The target is a bacterial phage terminase small subunit of the P27 family.

Target sequence: MKSPAPPKHLSAEARRWWRRLVSEYDITDEAGLLLLLAALEAFDRMRDAQAEIGRDGIVTLDRFGQRKPHPACVIERDARAQMLAALRALNLDLEPVRDAPGRPPGR

Starting antibody Fv (heavy chain H: and light chain L:, each numbered sequentially): VH: QVQLVQSGAEVKKPGASVKVSCKAFGYLSRGDLIHWVRQAPGQGLEWVGWIMMYRDRTKYAQKFQGRVTMTRDTSISTAYMELSRLRSDDTAVYYCARDDLSSLIDGLDVWGQGTMVTVSS VL: DIQMTQSPSSVSASVGDRVTIACRASQDIEDYLNWYQQRPGKAPQLLIYAASTLLSGVPSRFSGSGSGTDFTLTINSLQPEDFATYYCQQTYSYPWTFGGGTKLEIK

The predicted pose of the binder on its target:
């Protein structure tokens, strides 16, 4: 049984995640793979936003010298939320029995 | 940092079973896997399988299917590997090793000290 | 299963030498290649992952290169603590497989 290949538009980093998650969680159904793709596209957007912020800082100055949040800060926040939502949906799809008692301690 | 401590050496007869424990000290991530890798005397490394610490999921190398069972007890942060119907060629050091699924390191970054299992006929 | 072939099986060298160890995969494994060091009587230790990325704390005299099927580990300016056995390992697909090892001995 051959594991589904990661879509080529994903970053190298996201493709490593794809391979690990498909293999470790046996994700083979189309709904699960669509959720994984959504999670990893959000992961890449999150990383791209982080890189922009790392270059420019979380606060930038406009042409008048007034401080404003870097636009990528909102992008990063929203991408992180989208990624976590998709990953959460995969856990519920993959392990319906585990959603309460199988959670790791400490959260 | 995480440290893995394994149970002591075992001597078994052919046909018996052995159960090796691997206790984690320190924090394990929700996605952490415990792999088992063995090394026969003077030989290289052979992957046996893994278990997820915080889910009841396992994966075994085909060579060991039907003879190996991996379990865990999350209350004491301990993973177990049981190998049944032992043969002399199962004589090896058995290592447990951590694989942090939540990192981008596809690799075994923390190892136990190893457990020598000797199967003498 | 993906077979990993290491060469040479052993090498003798002096402190200060440059040593190169080769690893070949039976199929394209991209950069899913790790290097481990195992000192006598000890567990293996991860040195390099993703073919060329040094794990934090690994001395910079170690380097890895290659992709696809052909990989090398290079140790520049060999030190006394480097005499050990080195294993490559693919993480492209299960079962994860290791090369046969290369024993590095002091001359």
């Amino acid at each position: 049984m051959k594991s589904p290949a990661p879509p080529k538009h994903l970053s190298a980093e996201a493709r490593r995640w794809w391979r690990r998650l498909v293999s470790e969680y046996d994700i083979t159904d189309e709904a699960g793979l669509l959720l994984l793709l959504a999670a990893l596209e959000a992961f890449d957007r999150m990383r791209d936003a982080q890189a922009e912020i790392g270059r420019d800082g979380i606060v930038t100055l406009d042409r008048f010298g007034q401080r404003k949040p870097h636009p990528a800060c909102v992008i990063e926040r929203d991408a992180r939320a989208q990624m976590l939502a998709a990953l959460r949906a995969l856990n519920l799809d993959l392990e319906p029995v585990r959603d309460a008692p199988g959670r790791p301690p400490g959260r | 940092q995480v440290q893995l401590v394994q149970s002591g050496a075992e001597v078994k007869k052919p046909g018996a079973s052995v159960k090796v424990s691997c206790k984690a000290f320190g924090y394990l991530s929700r996605g952490d896997l415990i792999h088992w890798v063995r090394q026969a005397p003077g030989q290289g490394l052979e992957w046996v399988g893994w278990i997820m610490m915080y889910r009841d999921r396992t994966k075994y190398a085909q060579k060991f299917q039907g003879r190996v069972t991996m379990t865990r007890d999350t209350s004491i942060s301990t993973a177990y590997m049981e190998l049944s119907r032992l043969r002399s060629d199962d004589t090896a050091v058995y290592y447990c090793a951590r694989d942090d699924l939540s990192s981008l390191i596809d690799g075994l970054d923390v190892w136990g000290q190893g457990t020598m299992v000797t199967v003498s006929s | 299963d993906i077979q990993m072939t290491q060469s040479p099986s052993s090498v003798s060298a002096s402190v200060g030498d440059r040593v190169t160890i080769a690893c070949r995969a039976s199929q394209d494994i991209e950069d899913y290649l790790n290097w481990y060091q195992q000192r006598p009587g000890k567990a293996p230790q991860l040195l390099i992952y993703a073919a060329s990325t040094l794990l934090s704390g690994v001395p910079s005299r170690f380097s890895g290169s290659g992709s696809g099927t052909d990989f090398t580990l290079t140790i520049n300016s060999l030190q006394p603590e480097d005499f050990a056995t080195y294993y490559c390992q693919q993480t492209y697909s299960y079962p994860w497989t290791f090369g046969g090892g290369t024993k590095l001995e002091i001359k």

All structures and effects on binding here are computed predictions, not measurements.

Would the binder bind better or worse after S to D at position H:102 and Y to E at position L:32?

Result: Worse, by prediction. L:Y32 lies against target R16 and R19, while H:S102 grazes target W17. With both made acidic, the binder cannot be placed reliably, and neither edit can be blamed alone.

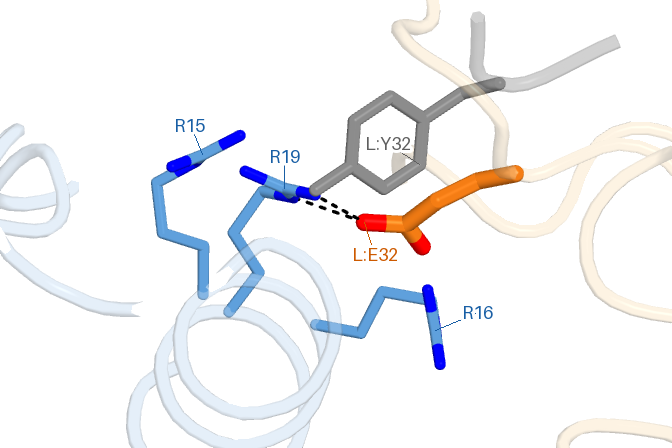
Y to E at position L:32 beside target R15, R16 and R19, with the old side chain gray, the new one orange and target residues blue. The close-ups each come from a single predicted structure, whose polar contacts are dashed; only those that persist from model to model count as bonds in the text.

Is R to L at both H:30 and H:55 tolerated without loss of affinity?

Result: No, predicted affinity is lost. H:R55 in CDR-H2 rests on target Y25, whereas H:R30 has no lasting contact. Removing both positive charges leaves no dependable binding pose, and either edit could be responsible.

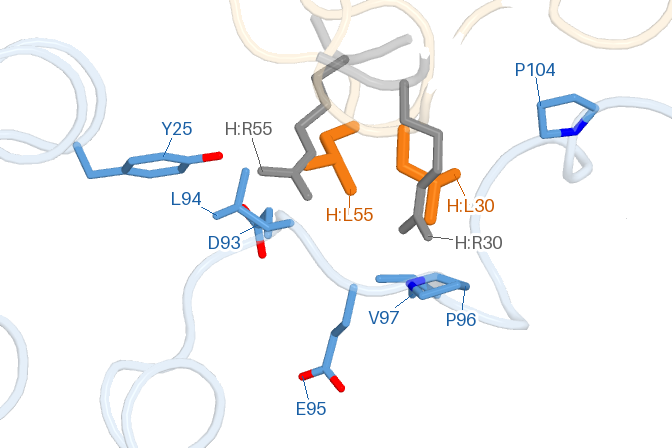
R to L at positions H:30 and H:55, with target Y25 and the stretch from D93 to V97.

Does S to D at position L:93 improve binding to the target?

Result: No, it is predicted to be roughly neutral. The pose shifts, but neither residue at this CDR-L3 position holds a target contact. The starting design remains the running best.

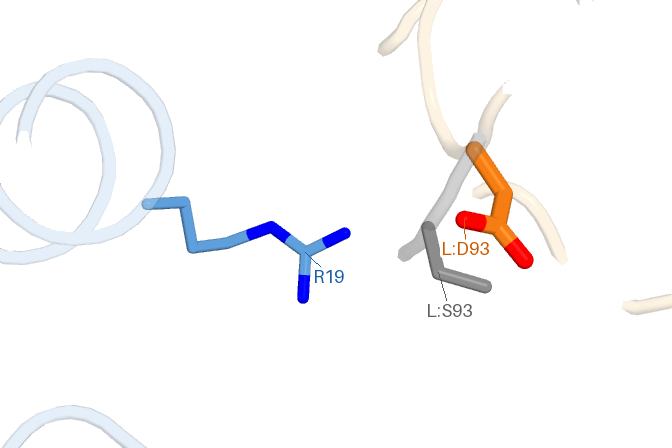
S to D at position L:93, with target R19.

Say whether Y to H at position L:94 hurts or helps binding.

Result: Neither, as modelled. Histidine keeps the hydrogen bond to target E24 but gives up tyrosine's packing against target S23 and E24. The pose shifts and L:W96 meets target R20, which may compensate. The edit is not kept.

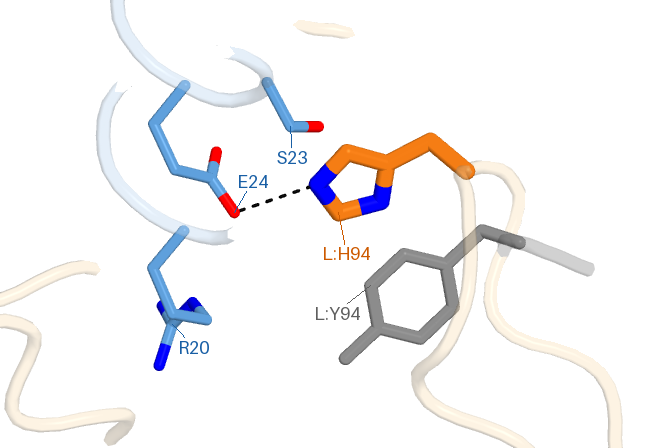
Y to H at position L:94, with target R20, S23 and E24.

Would the binder bind better or worse after M to R at position H:52 and K to N at position H:59?

Result: Worse, the prediction suggests. H:M52 sits against target E24 and Y25, and H:K59 forms a salt bridge with target D26. The variant has no reliable pose, perhaps from losing the nonpolar packing, the charge pair or both.

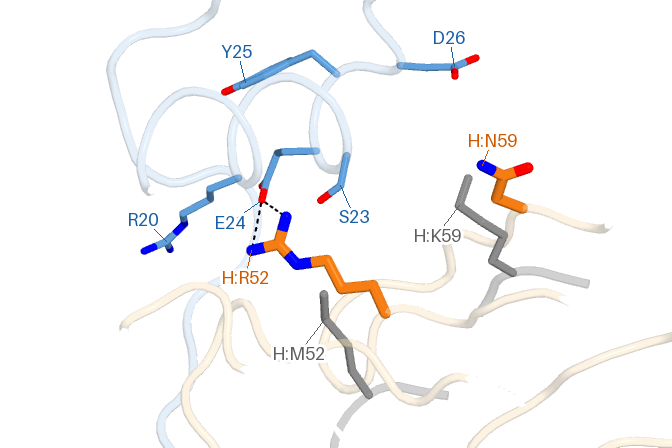
M to R at position H:52 and K to N at position H:59, with target E24, Y25 and D26.

Is L to K at position H:104 tolerated without loss of affinity?

Result: No, affinity is expected to fall. This CDR-H3 leucine contacts target E13 and W17, and with lysine the binder's placement becomes uncertain. The surface of that tryptophan may prefer a compact nonpolar partner.

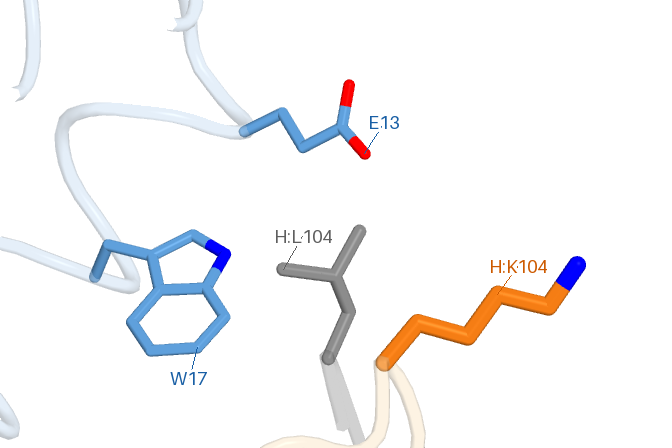
L to K at position H:104, overlaid on the earlier pose, with target E13 and W17.

Does M to F at position H:52 improve binding to the target?

Result: No, it makes predicted binding worse. Methionine fits against target E24 and Y25, while phenylalanine yields no convincing complex. Both are hydrophobic, so shape or flexibility probably matters here.

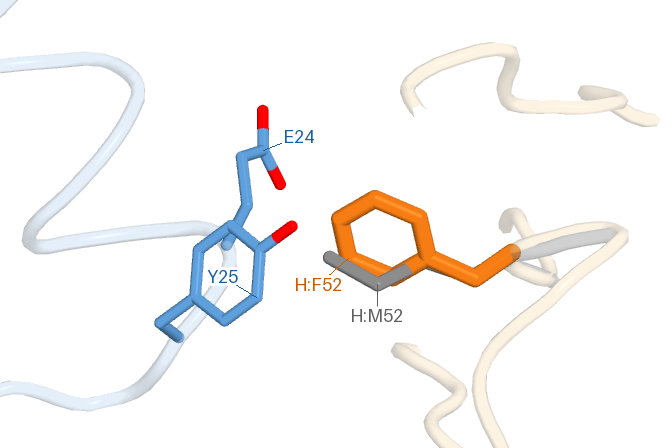
M to F at position H:52, overlaid on the earlier pose, with target E24 and Y25.

Say whether R to G at position H:57, with K to V at position H:59, hurts or helps binding.

Result: It hurts, by prediction. H:R57 lies on target Y25 and hydrogen-bonds to the backbone of target E24 and Y25, and both original residues pair with target D26. Glycine and valine cannot supply those side-chain bonds, which may be why no clear pose emerges.

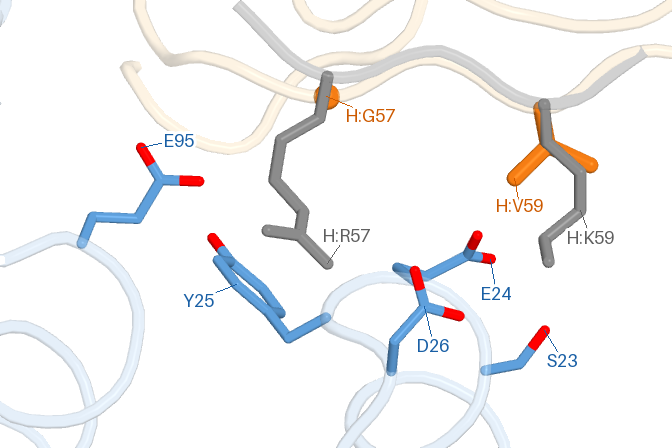
R to G at position H:57 and K to V at position H:59, overlaid on the earlier pose, with target E24, Y25 and D26.

Would the binder bind better or worse after L to E at position H:33?

Result: Better, as computed. In CDR-H1, leucine's packing against target E24 gives way to a negative charge near that same acid, normally a penalty. The pose shifts and H:D99 is no longer close to target E24, but the contacts do not clearly explain the gain. This variant becomes the running best.

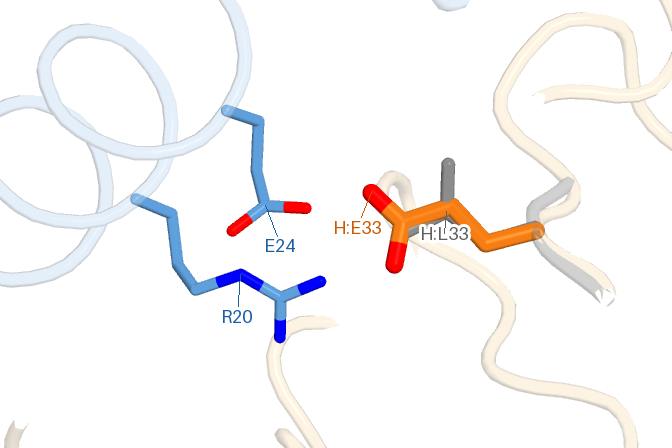
L to E at position H:33, with the old binder overlaid on the new pose beside target R20 and E24.

Are Y to R at position H:27 and R to Y at position H:57 tolerated without loss of affinity?

Result: No, predicted affinity drops sharply. In the running best, H:Y27 touches target P96, and H:R57 engages target Y25, D26 and the E24 backbone. No trustworthy pose remains. Tyrosine cannot form arginine's salt bridge, though either edit may contribute.

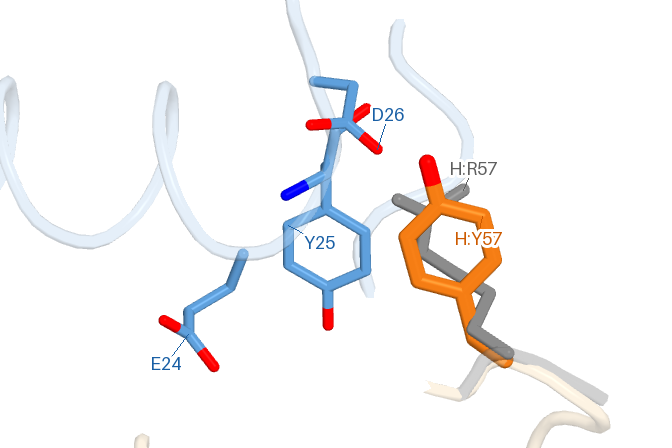
R to Y at position H:57, overlaid on the earlier pose, with target E24, Y25 and D26.

Does R to V at position H:57, with S to K at position H:102, improve binding to the target?

Result: No, modelled binding is far worse, with no settled pose. Valine lacks the reach and charge that H:R57 offers target D26. Lysine adds a long, charged chain where H:S102 only brushes target W17 and L94. The two effects cannot be separated.

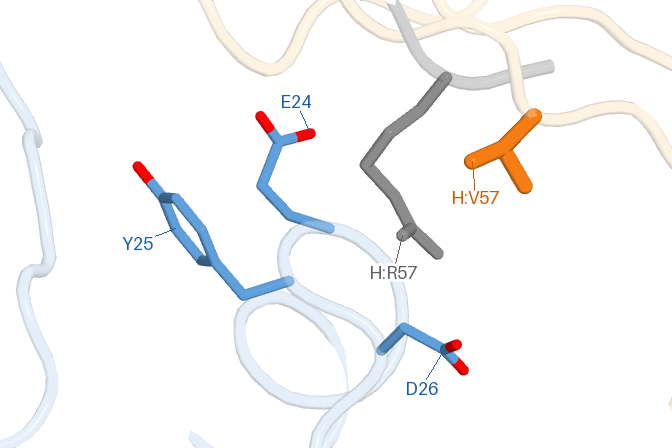
R to V at position H:57, with target E24, Y25 and D26.

Say whether R to F at position H:55 hurts or helps binding.

Result: It hurts predicted binding. Arginine lies against target Y25 and N91 and hydrogen-bonds to the N91 backbone. Phenylalanine meets target D93 instead, and H:L101 loses contact with target E24. The position probably benefits from a long hydrogen-bond donor.

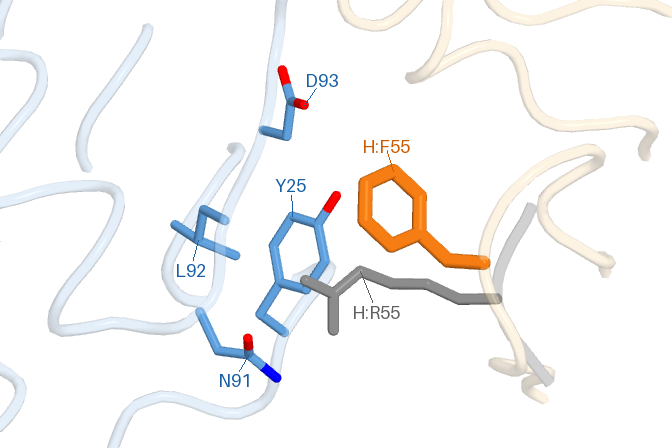
R to F at position H:55, with target Y25, N91, L92 and D93.

Would the binder bind better or worse after L to Y at position H:104?

Result: Far worse, by prediction. In the running best, leucine nestles against target R16 and W17, and tyrosine leaves the complex unresolved. Since lysine also fares poorly, the site seems to suit a modest aliphatic side chain.

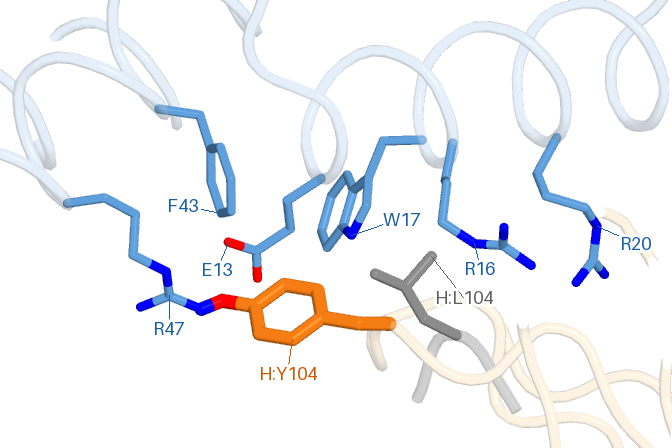
L to Y at position H:104, with target E13, R16, W17, R20, F43 and R47.

Is Y to D at position L:32 tolerated without loss of affinity?

Result: Yes, and predicted affinity even improves. Aspartate stays against target R16 and replaces tyrosine's packing and hydrogen bond at target R19 with a salt bridge. L:E30 gains salt bridges to target R15 and R19, and H:S102 settles against target L94. The losses are H:R55 packing with target N91, the H:D106 bridge to target R16 and the L:Y92 backbone bond to target R19.

An acidic CDR-L1 plausibly complements these arginines. The earlier glutamate here is longer and comes with a second edit, so it does not test charge alone. This variant becomes the running best, retaining H:E33.

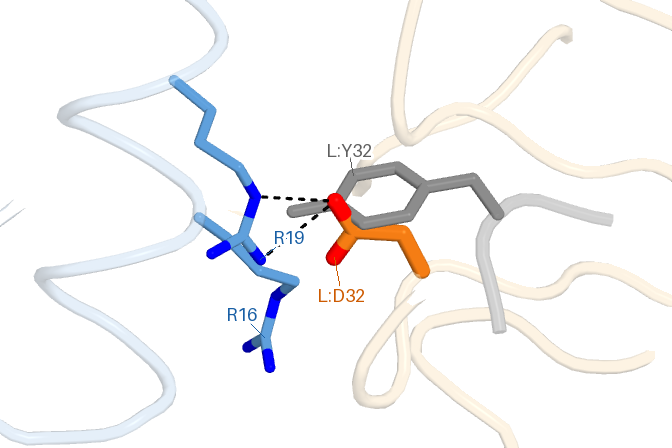
Y to D at position L:32, with target R16 and R19.

Does D to I at position H:32, with E to L at position H:33, improve binding to the target?

Result: Yes, as modelled. Position H:32 has no persistent target contact before or after. The restored H:L33 rests against target E24, giving up both glutamate's salt bridge to target R20 and its like charge near E24. H:D106 regains its bridge to target R16, but H:R57 loses its bridge to target D26, H:D99 again approaches target E24, and some CDR-H3 packing goes. These mixed changes do not show which edit helps. Both enter the running best.

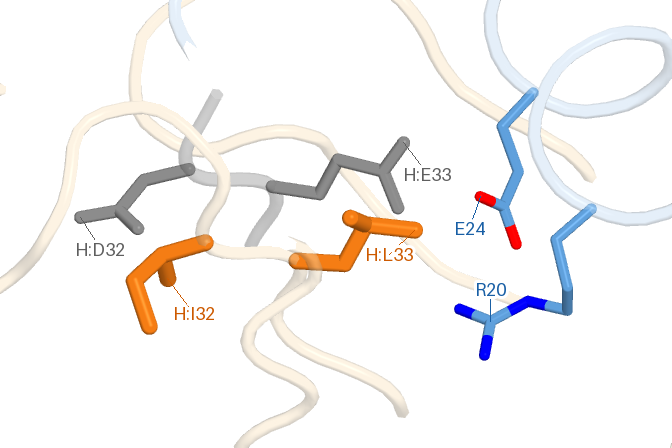
D to I at position H:32 and E to L at position H:33, with target R20 and E24.

Say whether A to Q at position L:50 hurts or helps binding.

Result: It hurts predicted binding badly. This CDR-L2 alanine only skims target R16. Glutamine makes fuller contact, but H:L33 comes away from target E24. The extra bulk may disturb the fit across the interface.

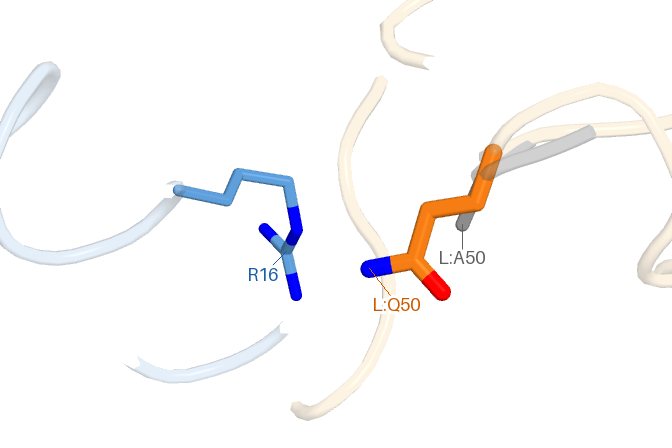
A to Q at position L:50, with target R16.

Would the binder bind better or worse after R to E at position H:57?

Result: Far worse, according to the prediction. Arginine's only steady contact in the running best is with target Y25, yet glutamate leaves no credible pose. Repulsion from nearby target E24 and D26 is a likely reason.

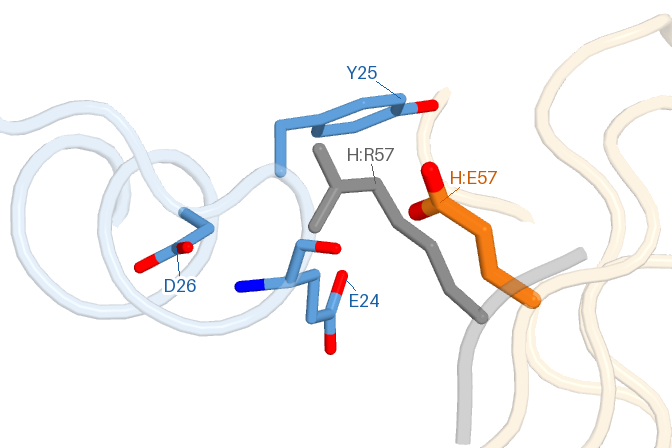
R to E at position H:57, with target E24, Y25 and D26.

The best design overall carries D to I at position H:32 and Y to D at position L:32, with H:33 back to leucine. It is predicted to bind far better than the start, with moderate confidence in its interface.

Final sequence: VH: QVQLVQSGAEVKKPGASVKVSCKAFGYLSRGILIHWVRQAPGQGLEWVGWIMMYRDRTKYAQKFQGRVTMTRDTSISTAYMELSRLRSDDTAVYYCARDDLSSLIDGLDVWGQGTMVTVSS VL: DIQMTQSPSSVSASVGDRVTIACRASQDIEDDLNWYQQRPGKAPQLLIYAASTLLSGVPSRFSGSGSGTDFTLTINSLQPEDFATYYCQQTYSYPWTFGGGTKLEIK

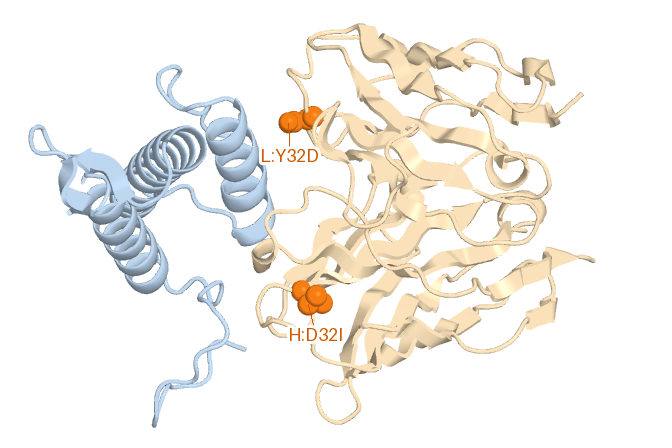
The final complex, with the target pale blue, the binder pale orange and side chains that differ from the start as orange spheres.

The predictions favor acidic side chains facing the target's helical arginines R15, R16, R19 and R20, supplied by L:E30, L:D31, L:D32, H:D99 and H:D106. Around target E24 and Y25, they favor packing from H:L33, H:W50, a flexible H:M52 and L:Y94, although H:33 can accept glutamate and L:94 histidine. They also favor arginine at H:55 and H:57 beside target Y25, leucine at H:104 against target W17, and a small residue at L:50.

They disfavor phenylalanine at H:52 or H:55, lysine or tyrosine at H:104, glutamine at L:50 and glutamate at H:57. Charge appears to need matching patch by patch: negative toward the target's arginines, and positive toward its Y25 and D26 edge.